Mutations in a nanobody designed against ribosomal protein uS9

The target was the bacterial small ribosomal subunit protein uS9.

Target sequence: MNTISGRRKEATAVVRLTKGTGVVTVNKKSIDEYFGRDVAKMIVRQPLVLTKNAEAYDVDAKVQGGGSFGQAGAIRLAISKALLEENPELRAELKKAGYLTRDSRVKERKKVGLKKARKSPQFSKR

Starting nanobody (numbered sequentially, not by an antibody scheme): QVQLVESGGGLVQAGGSLRLSCTASGRTSDIRQVAWFRQAPGKEREFLATVIWIGGSTYYMDSVKGRFTISRDKGKNTVYLQMDSLKPEDTAVYYCTAGENPNLILFYWGQGTQVTVSS

Modelled complex:
Amino acid sequence: MNTISGRRKEATAVVRLTKGTGVVTVNKKSIDEYFGRDVAKMIVRQPLVLTKNAEAYDVDAKVQGGGSFGQAGAIRLAISKALLEENPELRAELKKAGYLTRDSRVKERKKVGLKKARKSPQFSKR
Amino acid sequence: QVQLVESGGGLVQAGGSLRLSCTASGRTSDIRQVAWFRQAPGKEREFLATVIWIGGSTYYMDSVKGRFTISRDKGKNTVYLQMDSLKPEDTAVYYCTAGENPNLILFYWGQGTQVTVSS
Repeated sequence: MNTISGRRKEATAVVRLTKGTGVVTVNKKSIDEYFGRDVAKMIVRQPLVLTKNAEAYDVDAKVQGGGSFGQAGAIRLAISKALLEENPELRAELKKAGYLTRDSRVKERKKVGLKKARKSPQFSKR
Repeated sequence: QVQLVESGGGLVQAGGSLRLSCTASGRTSDIRQVAWFRQAPGKEREFLATVIWIGGSTYYMDSVKGRFTISRDKGKNTVYLQMDSLKPEDTAVYYCTAGENPNLILFYWGQGTQVTVSS
């Protein structure tokens, strides 16, 4: 059983994926009991849904710090890393969706044009 | 700015079917994921199903898996929820929501459509 960590803003998460049916627990509670915001539950499931693994694994997550969005993001990152350990071929798909990055509002603003926006926009691919 | 409008709700007998529609307008090119939720009277909003825009992957909660099907029509900016084998406990206001980026700071919600399942 692999235990994989993720960090988002001030939140840290550790997850374990096991072969299963798609059960998700957070801090010993069902995901429904733990997150008071419905959106956080959707965020946690994103990498599993994207890779068509939502019913292939059970997720046991422990999380601390931050707010619910930060915690959901930390868990999402940890799940994405754990999926890569199970199947490295998922890297391109997870990376394209943005599930492998530790985003922040500052990094999000910079990412809107940042990686290729360091004042050198005249690549031929443009 | 994305606007979502749900439609297709109504009254149906237990065991029957309905198809809900969620039509998006405005800056729809920024949509990355659409989901269906419902809220029964006196209960918290419940996540039901989602479709991710890239690749079309779907996911369903156990309470509706096998009975509900989410699908997408890219040409019409519309997402559907086909609901079969309806039960009285499916009675609720059904909402669609759309997320703009993978970090999900911005979510748009529709006004909801009422589904009532009589026994």

All structures and effects on binding described here were computational predictions, and none was measured.

Variant 1. I54T was made in CDR2 of the starting design, the first parent, where I54 only grazed target L50. With I54T, predicted binding weakened. The variant could not be placed on the target with confidence, so no contacts could be assigned to the threonine. A smaller, more polar side chain may have been a poor neighbor for the target's leucine, although so marginal a contact did not fully explain the result. The parent was kept.

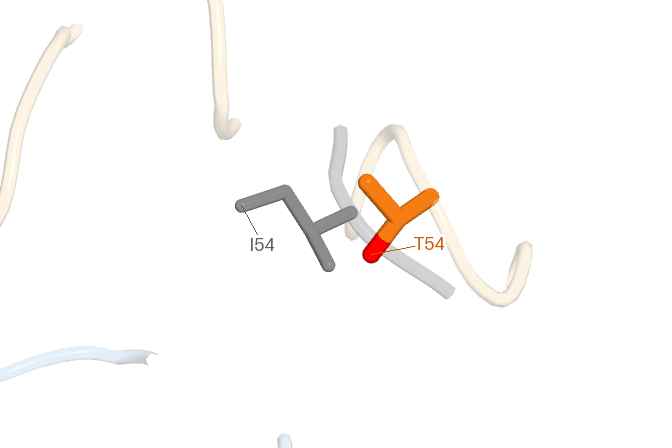
Close-up of I54T, with the old side chain in gray and the new one in orange; target residues, blue in other close-ups, are too distant to be drawn. Each close-up shows one of several predicted models, with close polar atoms joined by dashes; some don't hold up in repeat predictions, and the text doesn't count them.

Variant 2. Y59T/L104F changed two loops. In CDR2, Y59 hydrogen-bonded to target R45 and lay against R45, V49 and A54, while L104 in CDR3 rested on target I43. The double mutant was probably a worse binder, according to the prediction, and was dropped. No reliable model of its complex emerged. Threonine lacks the reach and flat surface of tyrosine, and phenylalanine is bulkier and stiffer than leucine, so either mutation could have spoiled the fit against the target's helical surface.

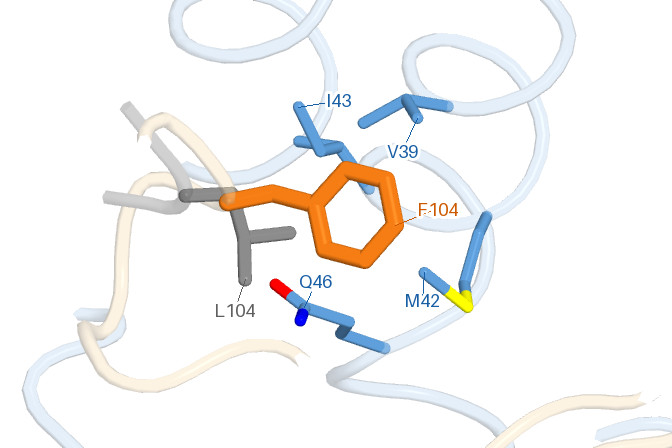
L104F near target V39, M42, I43 and Q46, with the variant superposed on the parent's pose.

Variant 3. S57T/P102L altered two hydrogen-bonding positions. S57 in CDR2 bonded to the target backbone at V49 and L50 and also packed against those residues. P102 in CDR3 bonded through its own backbone to target R76 and lay against the loop residues G98 and Y99. The S57T/P102L variant was predicted to bind the target less well, and the parent stood. Its orientation on the target was uncertain. Threonine retains a hydroxyl, but its extra methyl group may have crowded the close approach to the backbone, and leucine may have been too large at 102. The two effects could not be separated.

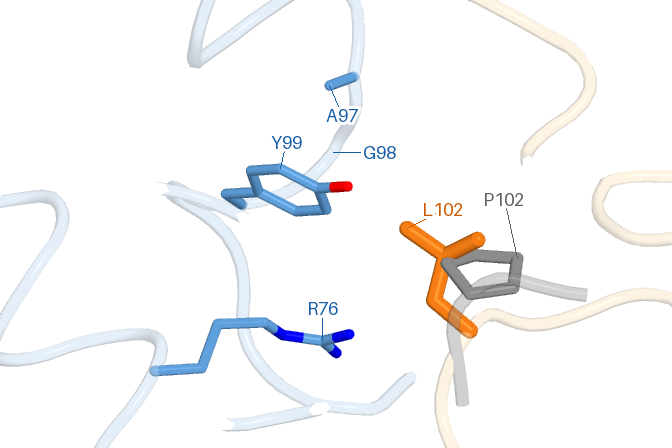
P102L and target residues R76, A97, G98 and Y99.

Variant 4. T58N/L104Y replaced T58 in CDR2, which just brushed target V49, and L104, the CDR3 partner of target I43. With T58N/L104Y introduced, the computed affinity of the binder for the target fell. There was no dependable bound structure to inspect, and neither mutation was retained. This was the second aromatic substitution at 104 to accompany weaker predicted binding, suggesting that an aliphatic side chain suited the surface around target I43. Each had come with another mutation, however, so the inference was tentative.

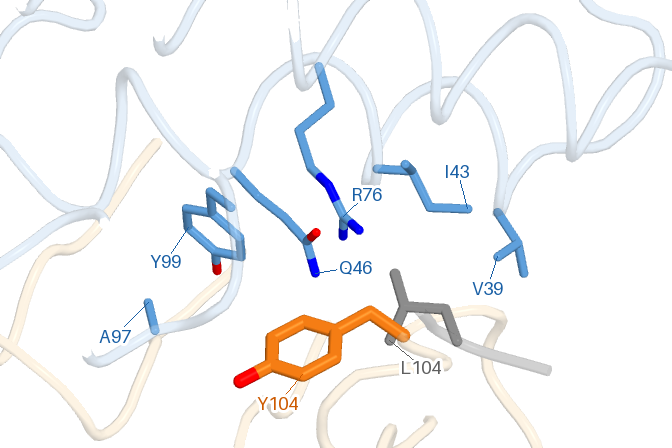
L104Y among target V39, I43, Q46, R76, A97 and Y99, with the variant overlaid on the parent's pose.

Variant 5. G55L/Y59R lay entirely in CDR2. G55 had no persistent contact with the target, whereas Y59 covered target R45, V49 and A54 and hydrogen-bonded to the first of these. G55L/Y59R appeared detrimental to predicted binding and was set aside. The modelling did not settle on a binding mode. An arginine at 59 would have put a positive charge beside target R45 while removing the aromatic ring. Glycine also permits backbone angles that are unfavorable for leucine, so G55L might have strained the loop without touching the target.

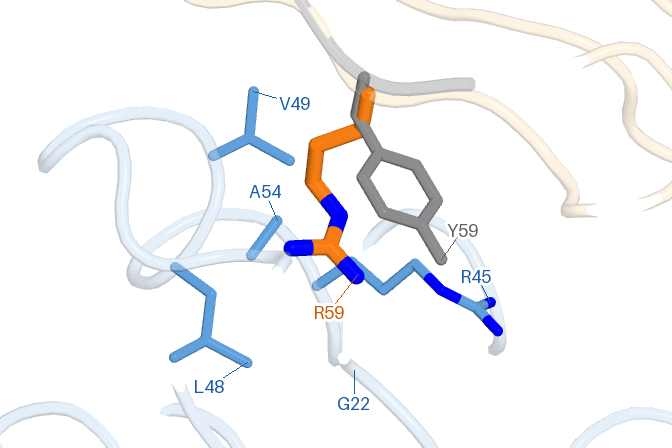
Y59R with target G22, R45, L48, V49 and A54, shown with the variant placed on the parent's pose.

Variant 6. Y59W/P102A enlarged the CDR2 ring that lay on target R45, V49 and A54, and replaced the CDR3 proline that contacted target R76, G98 and Y99. Carrying Y59W/P102A, the binder was expected to attach to the target less firmly, so the parent was unchanged. The predicted complex was too uncertain to yield contacts. Tryptophan is wider than tyrosine and lacks its hydroxyl, and may have fitted the same site poorly. Alanine would have loosened the CDR3 backbone, but its contribution was not isolated.

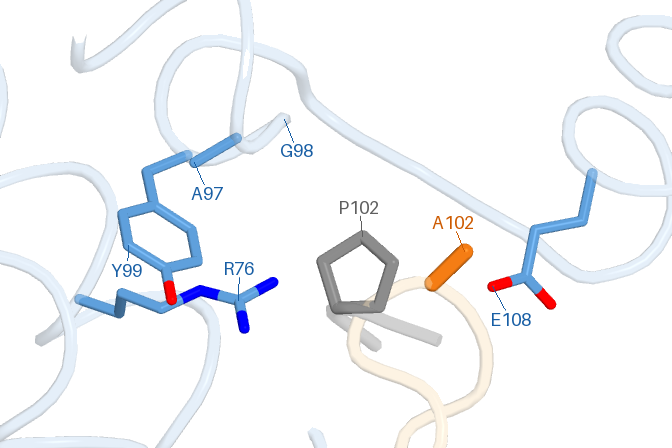
P102A near target R76, A97, G98, Y99 and E108, with the variant superposed on the parent's pose.

Variant 7. S57W was a single mutation of the CDR2 serine that packed against target V49 and L50 and hydrogen-bonded to their backbone. With S57W, binding weakened in the prediction, and the mutation was discarded. No trustworthy placement was found for the tryptophan variant. Although the neighboring target side chains were hydrophobic, the serine had reached the main chain itself. A large indole probably could neither fit that space nor reproduce the hydrogen bonding.

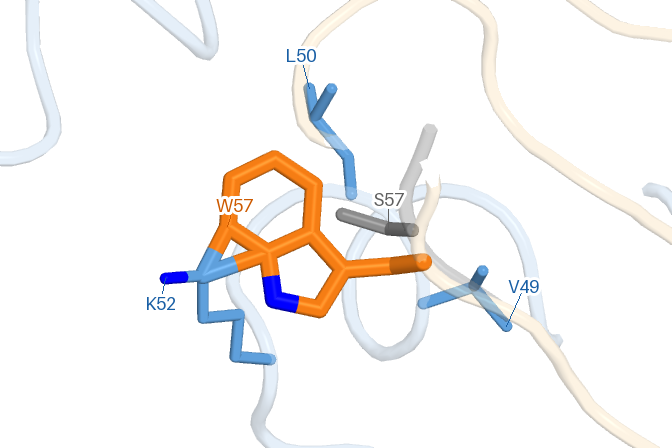
S57W beside target V49, L50 and K52.

Variant 8. T58L/F107V changed T58, at the fringe of the CDR2 contact with target V49, and F107 in CDR3, whose ring rested on target V39 and M42. This pair was predicted to make a poorer binder and was not carried forward. Its position on the target remained unresolved. Valine is hydrophobic but much shorter than phenylalanine, and plausibly left the patch formed by target V39 and M42 partly uncovered. An effect of T58L could not be excluded.

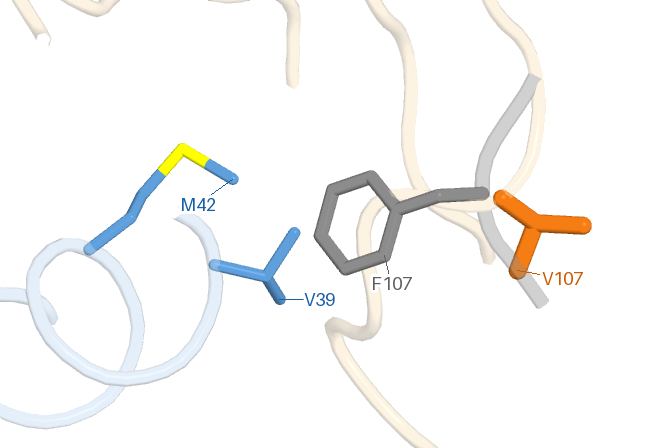
F107V opposite target V39 and M42, with the variant overlaid on the parent's pose.

Variant 9. Q33R/N101S involved CDR1 and CDR3. Q33 packed against target M42 and Q46 and hydrogen-bonded to Q46, while N101 made only glancing contact with target E108. The Q33R/N101S variant probably bound the target worse, as modelled, and was dropped. It gave no convincing bound arrangement. Glutamine can both donate and accept hydrogen bonds, whereas the longer, charged arginine side chain only donates them and may have been a poorer partner for target Q46. The role of N101S was unknown.

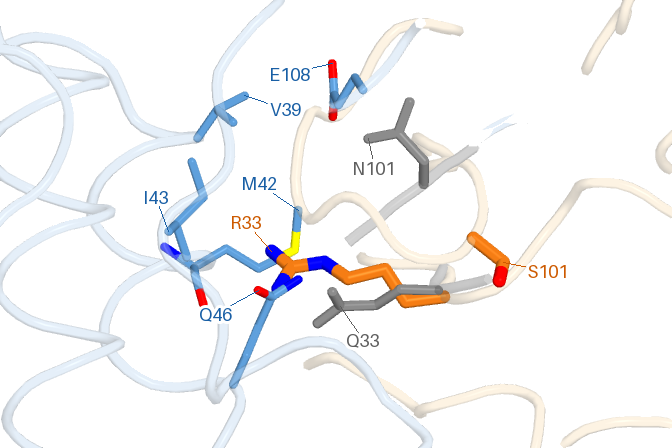
Q33R and N101S with target V39, M42, I43, Q46 and E108, the variant being superposed on the parent's pose.

Variant 10. S57D placed an acidic residue at the CDR2 position where serine bonded to the backbone of target V49 and L50. With S57D introduced, the predicted affinity for the target fell, and the starting design remained the parent. Again the complex could not be modelled reliably. Backbone carbonyls need a hydrogen-bond donor, which a charged aspartate cannot supply, and the nearby target K52 apparently offered too little compensation. Together with S57W and the paired S57T, this suggested that the site required both a donor and very little bulk.

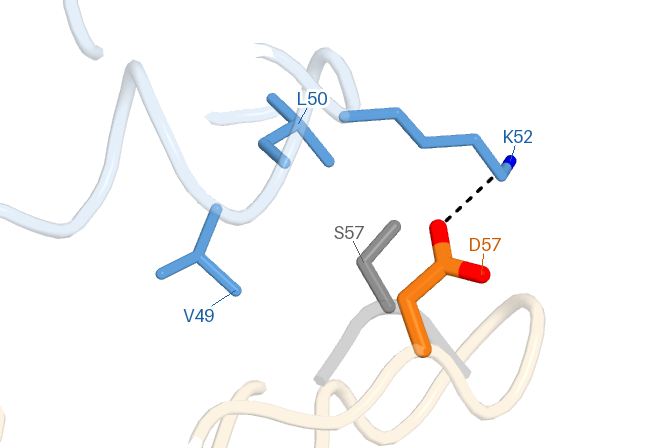
S57D beside target V49, L50 and K52.

Variant 11. I54L/P102G changed the CDR2 isoleucine that skimmed target L50 and the CDR3 proline that lay on target G98 and Y99 and bonded through its backbone to R76. I54L/P102G appeared beneficial to predicted binding, and this variant became the parent. The binder shifted on the target. L54 now packed against target L50 and K96, and G102 formed a backbone-to-backbone hydrogen bond with target A97 in place of the proline's contacts. Leucine branches farther from the main chain than isoleucine and may have reached the target more easily, while keeping the hydrophobic character that I54T had reduced. Glycine, with no side chain and more backbone freedom than the alanine or leucine tried earlier, may have let CDR3 approach more closely. Neither mutation was tested alone, so the gain belonged to the pair.

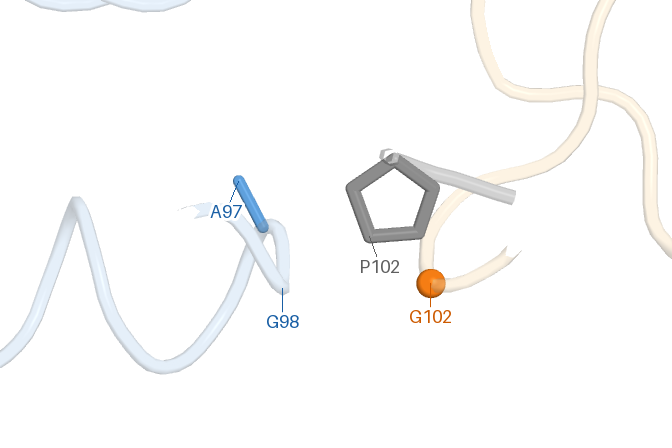
P102G near target A97 and G98, with the preceding design superposed on the variant's pose.

Variant 12. Y59W was tested alone on the new parent, in which Y59 packed against target R45, V49 and A54 without the earlier hydrogen bond. Carrying Y59W, the binder was predicted to hold the target less firmly, and tyrosine was retained. No well-defined complex was obtained. Since the parent already lacked the bond to target R45, loss of that bond was an unlikely explanation. The size and shape of the ring probably mattered in their own right.

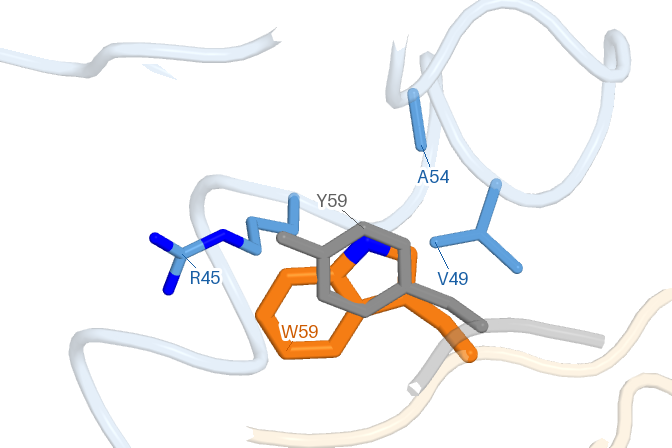
Y59W and target residues R45, V49 and A54.

Variant 13. Y59L/F107V exchanged two aromatic residues for aliphatic ones. In the parent, Y59 lay on target R45, V49 and A54, and F107 on target V39, M42 and I43. With Y59L/F107V, predicted binding weakened sharply, and both mutations were discarded. The variant had no credible docked position. Shrinking both side chains probably removed packing surface at two separate parts of the interface, for which hydrophobicity alone was no substitute. The loss could not be apportioned between them.

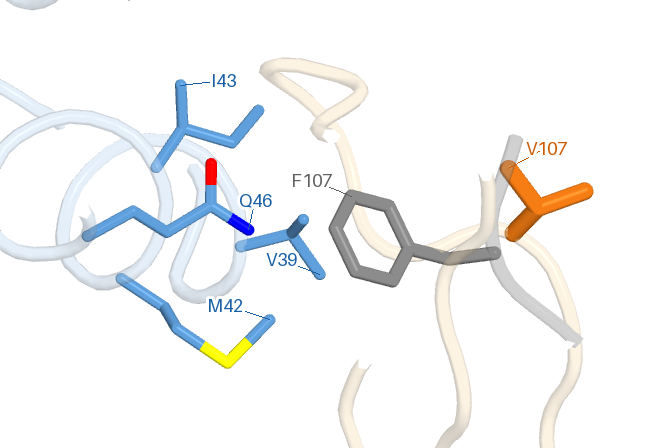
F107V near target V39, M42, I43 and Q46, with the variant placed on the parent's pose.

Variant 14. F107W enlarged the CDR3 ring that contacted target V39, M42 and I43. The prediction marked this variant as a much better binder, and it became the parent, retaining I54L/P102G. The binding mode shifted again. W107 packed against target V39 and M42 but no longer I43, and the binder's framework residue M61 gained a contact with target R45. The broader indole may have covered the hydrophobic patch more fully and seated the rest of the binder better, consistent with the poorer showing of both variants containing F107V. The contacts alone did not account for the size of the gain.

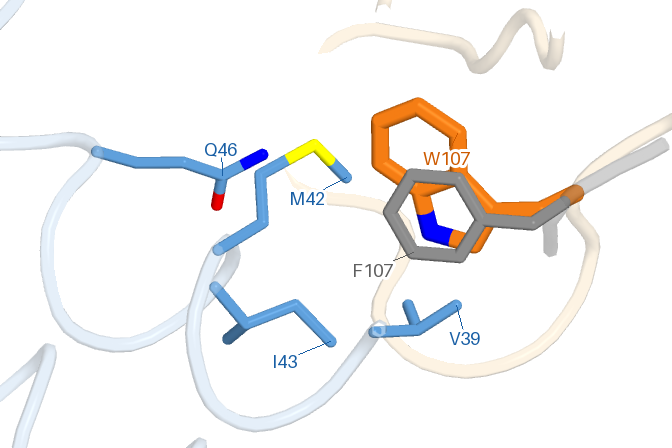
F107W with target V39, M42, I43 and Q46.

Variant 15. I105D introduced a negative charge into CDR3, where I105 lightly touched target K9, V106 and K107. The I105D variant was predicted to bind the target far worse and was not kept. The binder moved, and D105 lay against target F69 with no salt bridge to either lysine. Binder I52 gained a contact with target Q46, but M61 lost its contact with target R45. Binder N101 gave up its hydrogen bond to the backbone of target K96 and its packing against A97, bonding instead to R76 and the backbone of A97. An unpaired carboxylate against a hydrophobic ring was probably costly, and the rearranged contacts apparently did not make up for it.

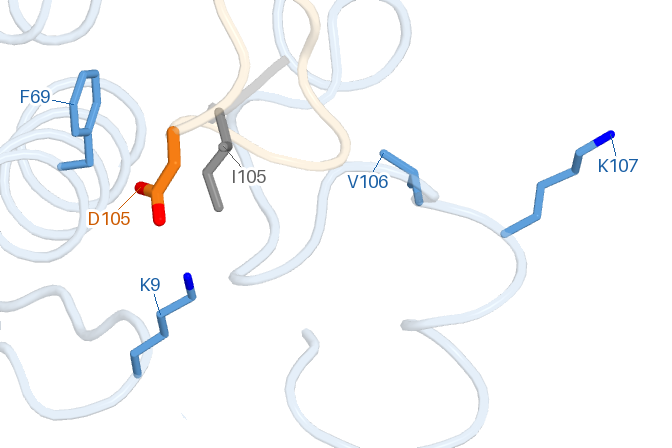
I105D with target K9, F69, V106 and K107.

The best design overall was variant 14, carrying I54L/P102G/F107W. It was predicted to bind far better than the starting nanobody, although its interface was modelled with only moderate confidence.

Final sequence: QVQLVESGGGLVQAGGSLRLSCTASGRTSDIRQVAWFRQAPGKEREFLATVIWLGGSTYYMDSVKGRFTISRDKGKNTVYLQMDSLKPEDTAVYYCTAGENGNLILWYWGQGTQVTVSS

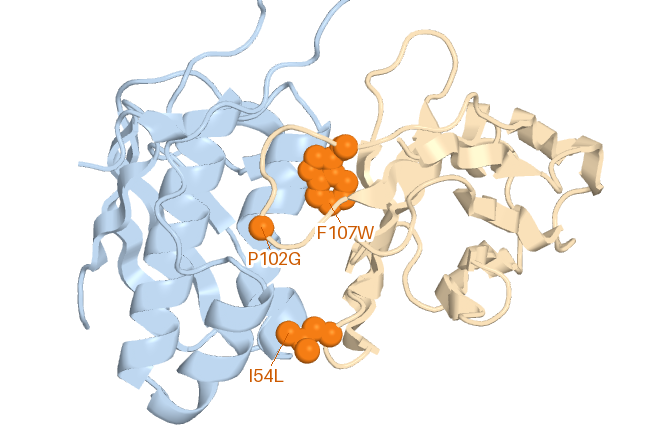
The whole final complex, with the target in pale blue, the binder in pale orange and the side chains that differ from the start as orange spheres.

The predictions favored broad hydrophobic coverage of the target's helical surface around V39 and M42. Tryptophan at binder position 107 was the only mutation shown to help on its own, and the framework residues F37, F47 and W109 contacted the same patch. Beside it, binder L104 packed against target I43 and G73, and Q33 hydrogen-bonded to target Q46.

Around target R45, V49 and L50, the predictions favored a closely fitted CDR2. They preferred tyrosine at 59, which packed against and hydrogen-bonded to target R45 in the final model, and a small hydroxyl side chain at 57, which bonded to the target backbone and K52. Binder I52 and M61 added packing there, and K65 formed a salt bridge with target E55, although these three were never varied. Leucine at 54 and glycine at 102 were favored as a pair, the leucine lying on target L50, E93, K96 and A97 and the glycine backbone bonding to target R76 and A97.

Single mutations argued against threonine at 54, tryptophan or aspartate at 57, tryptophan at 59 and especially aspartate at 105. On the weaker evidence of double mutants, the predictions also disfavored arginine at 33, non-aromatic residues at 59, aromatic residues at 104 and valine at 107.